The target was a PAS fold-3 domain-containing protein from Rhodothermus.

Target sequence: MPMEIIKPKSASSIRKRFQQQETLDPRLPMLLLNADSDIQHITPAARMLLEYPDRQPLDPCFFTHVHSRNLQQVWHDLAAMTRQRKQQASWLLRLRTGRGHWRWFQVRARNLLAEQGGILLLLQPLQQA

Starting minibinder sequence: SSAAILLVFGKEYGDPEIEELAKRVASANVSVEDQTQLYIILMEGKASKEEIKAELRRILAKQ

In silico complex, binder last:
């Protein structure tokens, strides 16, 4: 039976989920954000680095994981990407992990909203001091 | 496929050879290390067309 028969959320939501699973290498620590900065897909490698293993739930709002000192710049840049005024950003961020620790990452962002319906993030952990 | 995003990056250069090389890399068995470095280079957006071609060819030479 087609996936849209009884209680699918929406056809667009179903297609986005399948596309996200098919488009990202699970070995690379990546997130795909939608236009509202909600995490639509997170790779297994990213889950490992963020300490949300397997299917442990995480807040889909990306900003909830970002340290308050980093929020303004990240918000500004993501808003600019959503308006198609910015195509890439790079940040040195502290992200809160699923165990409640702050961990430093170099985070690179690329605006793929037009091509893939999302903003691609690549997480690169910094060496621990 | 997990390759779709690499093909999006390959098209951004407007170079048919980069598109072809990107398609070949997307179908190849590429190490995590090479794949990670490739995405860092592509996402930074500072590499020239020739630098991208050289990196894609380097990866393919391991096949």
């Amino acid at each position: 039976m087609p996936m849209e028969i009884i209680k699918p959320k929406s056809a667009s939501s179903i297609r986005k989920r399948f596309q996200q699973q098919e488009t990202l290498d699970p070995r690379l620590p990546m997130l795909l954000l939608n236009a509202d900065s909600d995490i639509q897909h997170i790779t297994p490698a990213a889950r490992m680095l963020l300490e949300y293993p397997d299917r442990q739930p995480l807040d889909p709002c990306f900003f909830t994981h970002v340290h308050s000192r980093n929020l303004q710049q990240v918000w500004h840049d993501l808003a600019a990407m959503t308006r198609q005024r910015k195509q890439q950003a790079s940040w040195l961020l502290r992200l809160r992990t699923g165990r409640g620790h702050w961990r430093w990452f170099q985070v690179r962002a690329r605006n793929l909203l037009a091509e893939q319906g999302g903003i691609l993030l690549l997480l690169q952990p910094l060496q621990q001091a | 496929s997990s390759a779709a995003i690499l093909l999006v990056f390959g098209k951004e250069y407007g170079d048919p050879e980069i598109e072809e090389l990107a398609k070949r890399v997307a179908s190849a068995n590429v190490s995590v290390e090479d794949q990670t470095q490739l995405y860092i280079i592509l996402m930074e957006g500072k590499a020239s067309k020739e630098e991208i071609k050289a990196e894609l060819r380097r990866i393919l030479a391991k096949q």

All structures and outcomes described here were computed, and none was measured in the laboratory.

The first variant carried E44L in helix 3 of the binder, where E44 packed against target R108, formed a salt bridge with it and made a backbone hydrogen bond to target Q88. The result was a large predicted loss. The variant could not be placed on the target with confidence, possibly because leucine offered no charge to pair with the arginine.

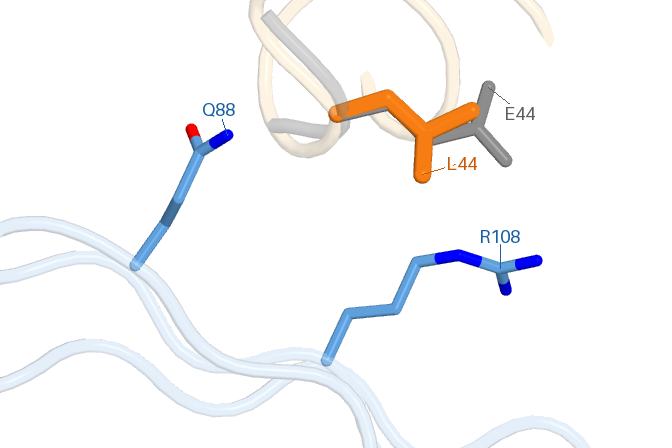
E44L with target Q88 and R108, showing the old side chain in gray, the new one in orange and target residues in blue. Throughout, dashed lines are the polar contacts of just the one model drawn; some don't hold up in repeat predictions, and the text doesn't count them.

E44D shortened the same glutamate, the partner of target Q88 and R108, by one methylene group. It gave a predicted gain and became the best design so far. D44 kept the salt bridge and the backbone hydrogen bond. No new contact explained the gain, although a less flexible acid may pay a smaller penalty for being held in place.

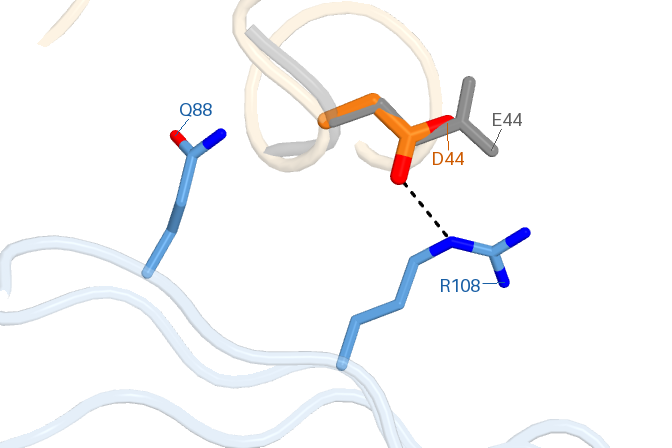
E44D with target Q88 and R108.

In helix 1, A4K replaced an alanine that only grazed target Q116 in the best design so far. A predicted loss followed, and alanine was retained. The lysine packed against Q116, but this contact may not have repaid the cost of confining a long, charged side chain.

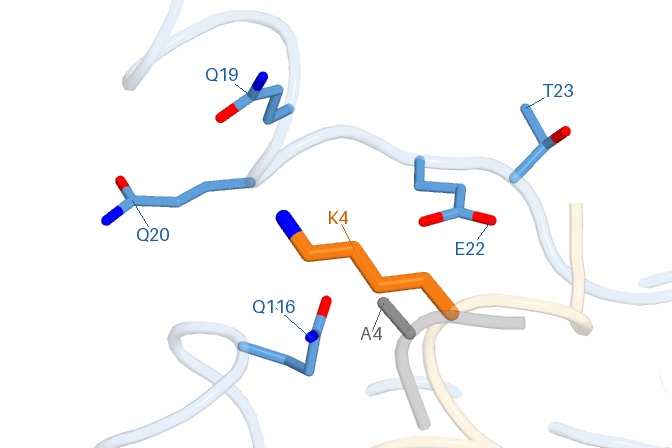
A4K with target Q19, Q20, E22, T23 and Q116.

F9D put an acid in place of the helix 1 phenylalanine that lay against target R110 and L120. The predicted loss was large, and no reliable bound arrangement emerged. The site probably needed a nonpolar surface against the leucine and the arginine's hydrocarbon stem more than it needed another negative charge.

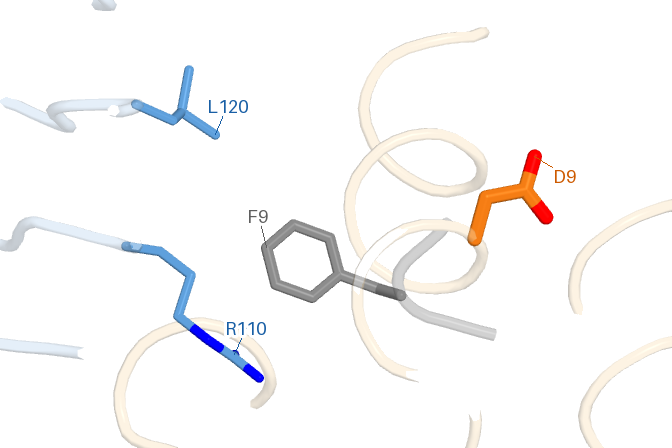
F9D, superimposed on the earlier design's pose, with target R110 and L120.

D44W exchanged the aspartate that bonded with target Q88 and R108 for tryptophan. This caused a large predicted loss, leaving the binder's position on the target uncertain. As with leucine, removal of the charge that paired with R108 was a likely cause, and the bulky ring may have added to the cost.

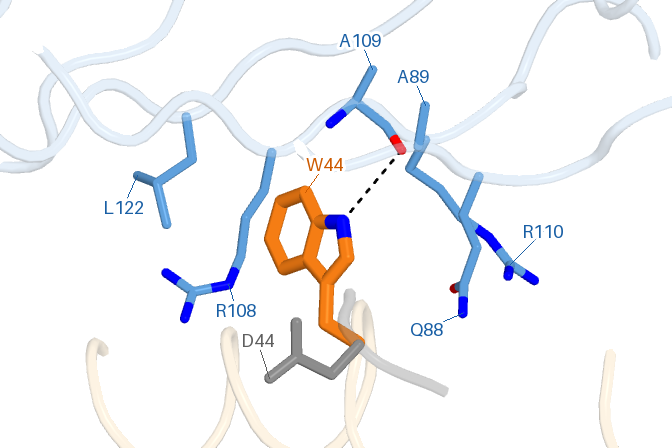
D44W with target Q88, A89, R108, A109, R110 and L122.

T36Y enlarged a helix 3 threonine that made only marginal contact with target L28. The variant showed a predicted gain and was carried forward. Y36 packed against target L28, P29, L122 and Q124 and hydrogen-bonded to the backbone of target L123. The ring apparently covered a largely nonpolar patch beyond threonine's reach, with the hydrogen bond helping to orient it. Elsewhere, binder E12 no longer sat near the like-charged target E115.

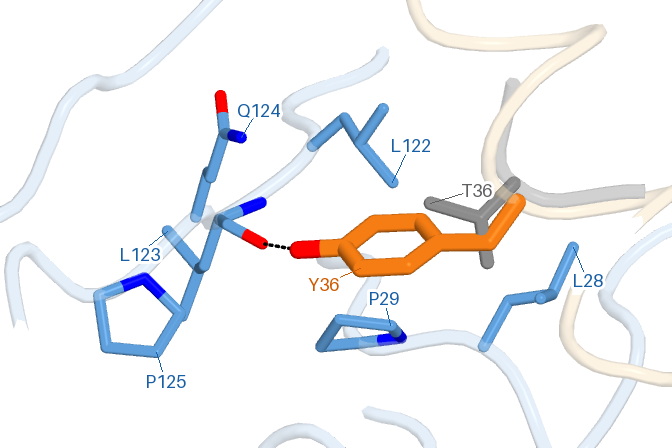
T36Y with target L28, P29, L122, L123, Q124 and P125.

E12I replaced the helix 1 glutamate that formed a salt bridge with target R110. The outcome was a predicted loss, so E12 stayed. Isoleucine packed against target E115 instead. Binder V8 and M43 gained contacts with target Q116 and L121, respectively, while binder I5 and F9 lost theirs with target L120. The new packing seemingly could not make up for the missing salt bridge and the poorer coverage of L120.

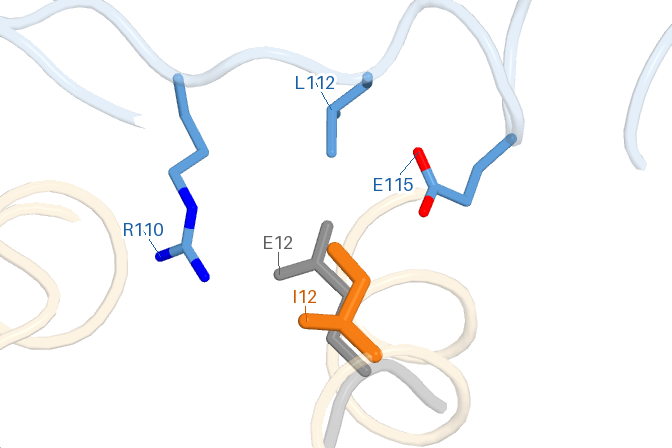
E12I, with the earlier binder superimposed on the new pose, beside target R110, L112 and E115.

Q35M altered a helix 3 glutamine that rested against target L28. It produced a predicted gain and joined E44D and T36Y in the best design so far. Methionine touched the same leucine and was probably a better match for it than a polar amide of similar length. The gain came even though binder E12 again lay near target E115.

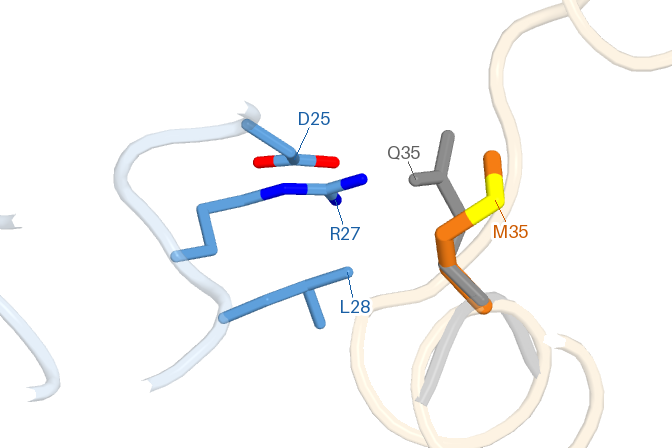
Q35M with target D25, R27 and L28.

M43D changed the helix 3 methionine that lay across target strand residues R108, A109, R110, L120 and L122. A large predicted loss resulted, with no dependable model of the complex. Despite the nearby arginines, a short, charged side chain was presumably unable to cover this surface and costly to remove from water.

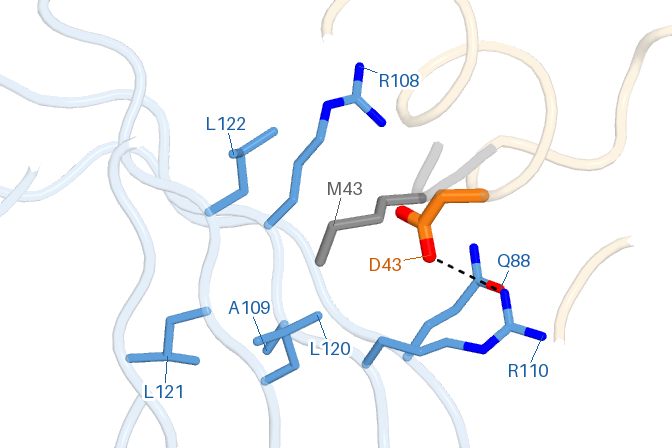
M43D with target Q88, R108 to R110 and L120 to L122.

Y39A removed the helix 3 ring that packed against target L28 and M30. The variant was set aside after a predicted loss. Alanine only brushed target L28, M30 and L122, suggesting that the ring had filled useful space. Binder M43 gained contact with target L121, but binder I5, V8 and F9 lost their respective contacts with target Q116, E115 and L120.

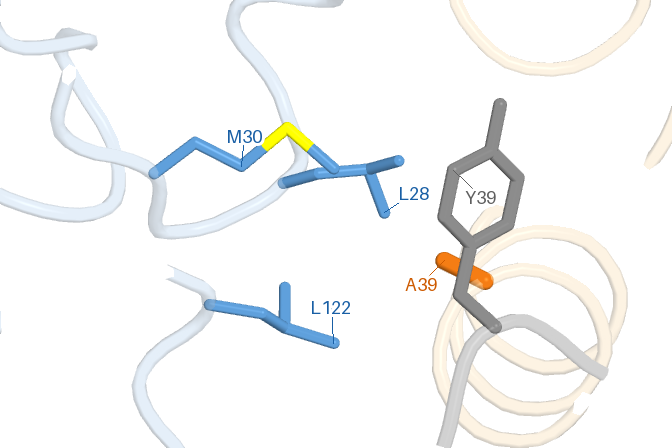
Y39A with target L28, M30 and L122.

M43V placed a branched, nonpolar residue where methionine had spanned target R108, A109, R110, L120 and L122. This brought a large predicted loss. Valine packed only against R108, and a new contact between binder I40 and target L122 did not compensate. Together with M43D, the result suggested that the position needed methionine's reach, and that nonpolar character alone was insufficient.

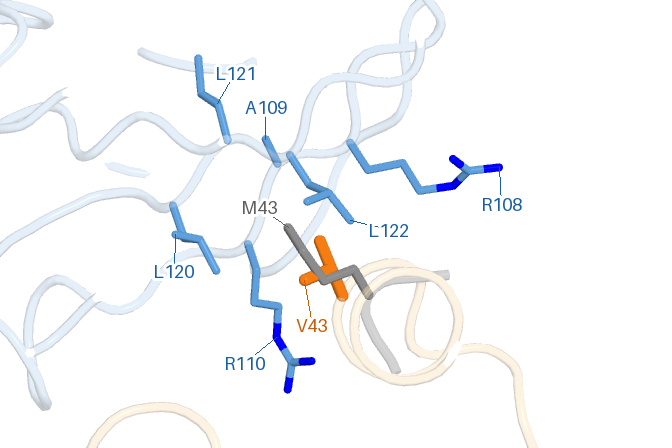
M43V with target R108 to R110 and L120 to L122.

In helix 2, S27A replaced a serine that had no persistent contact with the target. The prediction was essentially unchanged, and the substitution was not kept. Alanine likewise made no lasting contact, which probably explained the neutral result. Binder E12 moved away from target E115 without evident benefit.

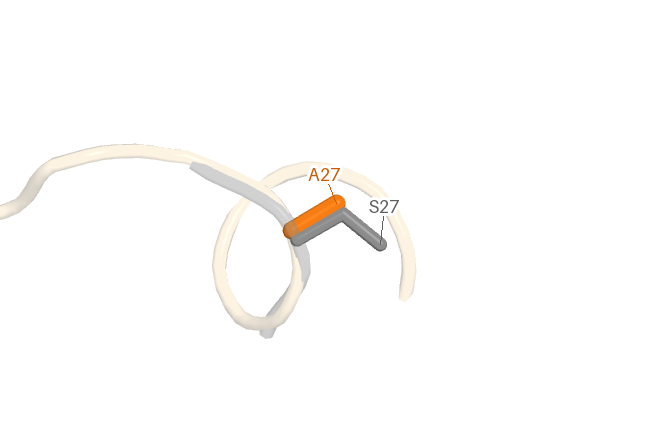
S27A, with no target residue near enough to be shown.

F9Y added a hydroxyl to the binder ring that contacted target R110 and L120. It led to a predicted loss. Y9 still packed against R110 but no longer against L120. Binder I5 also lost contact with target Q116, and binder L42 lost its backbone hydrogen bond to R110, although binder E12 was no longer near target E115. In line with the larger loss from F9D, the site appeared to disfavor polar groups.

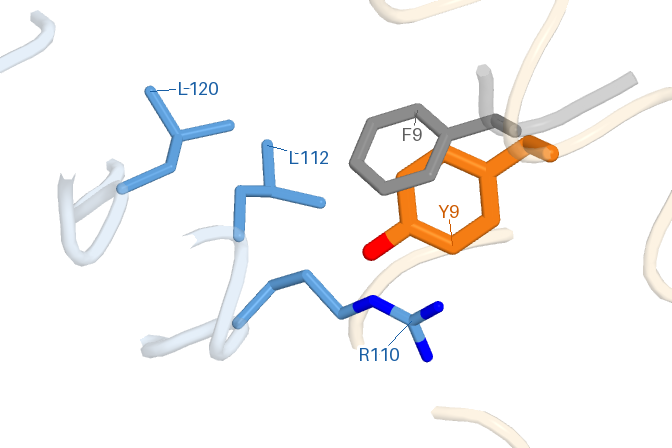
F9Y with target R110, L112 and L120.

S31E introduced an acid at a binder loop position where serine lightly touched target R27. There was no appreciable predicted change, and serine was retained. Glutamate also only skimmed R27 and formed no salt bridge, suggesting that an opposite charge merely placed nearby contributed little.

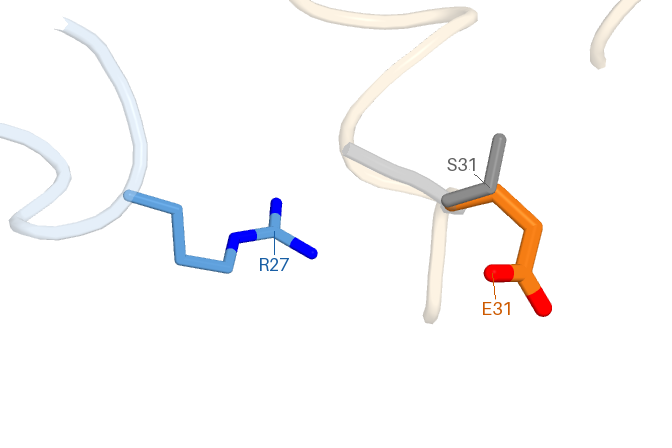
S31E with target R27.

Y39E substituted glutamate for the binder tyrosine that covered target L28 and M30. The variant suffered a large predicted loss. E39 still contacted both residues, while binder I5 gained contact with target T23 and binder F9 lost contact with target L120. Since alanine had cost less, pressing a charge against these nonpolar side chains was probably worse than leaving them mostly uncovered.

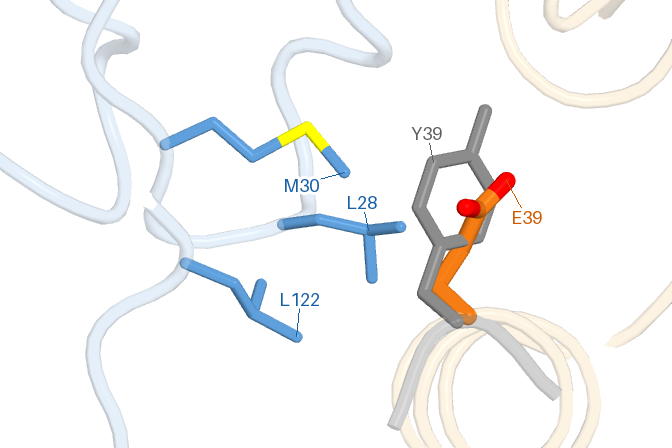
Y39E with target L28, M30 and L122.

D44Y replaced the aspartate that packed and formed a salt bridge with target R108 and made a backbone hydrogen bond to target Q88. The predicted loss was again large. Tyrosine made only glancing contact with either residue, and binder I40 lost its packing against R108, although binder I5 gained contact with target T23. Leucine, tryptophan and tyrosine had thus all fared poorly here, pointing to a need for negative charge.

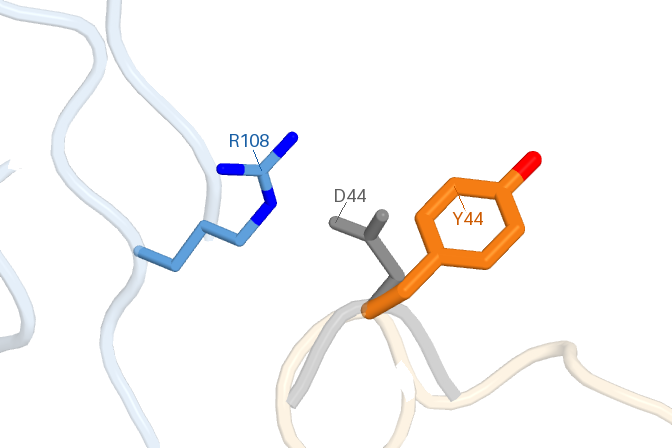
D44Y with target R108.

The best design overall combined Q35M, T36Y and E44D, all in helix 3. It showed a large predicted gain over the starting design, and its interface was modelled with confidence.

Final sequence: SSAAILLVFGKEYGDPEIEELAKRVASANVSVEDMYQLYIILMDGKASKEEIKAELRRILAKQ

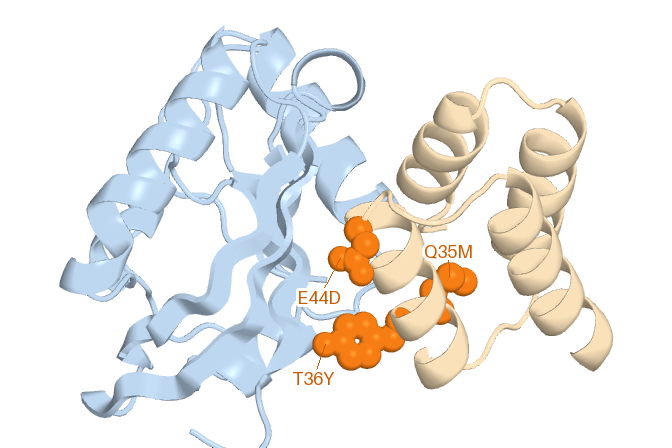
The final complex, with the target in pale blue, the binder in pale orange and the side chains changed by Q35M, T36Y and E44D as orange spheres.

Taken together, the predictions favored a binder that covered the target's nonpolar surface with sizeable side chains and paired its strand arginines with acids. In helix 3, this meant methionine at position 35 against target L28, tyrosine at 36 reaching target P29, L122 and the L123 backbone, and an aromatic ring at 39 over target L28 and M30. Position 43 needed a long, nonpolar side chain extending across target R108 to R110, L120 and L122. Position 44 needed an acid facing R108, with aspartate preferred to glutamate. In helix 1, the predictions favored phenylalanine at 9 against target R110 and L120, and glutamate at 12 paired with R110.

The predictions disfavored acids at binder positions 9, 39 and 43, smaller side chains at 39 and 43, a ring hydroxyl at 9, lysine at 4, and removal of the acid at 12 or 44. The substitutions tried at binder positions 27 and 31, which had little or no contact with the target, made no appreciable predicted difference.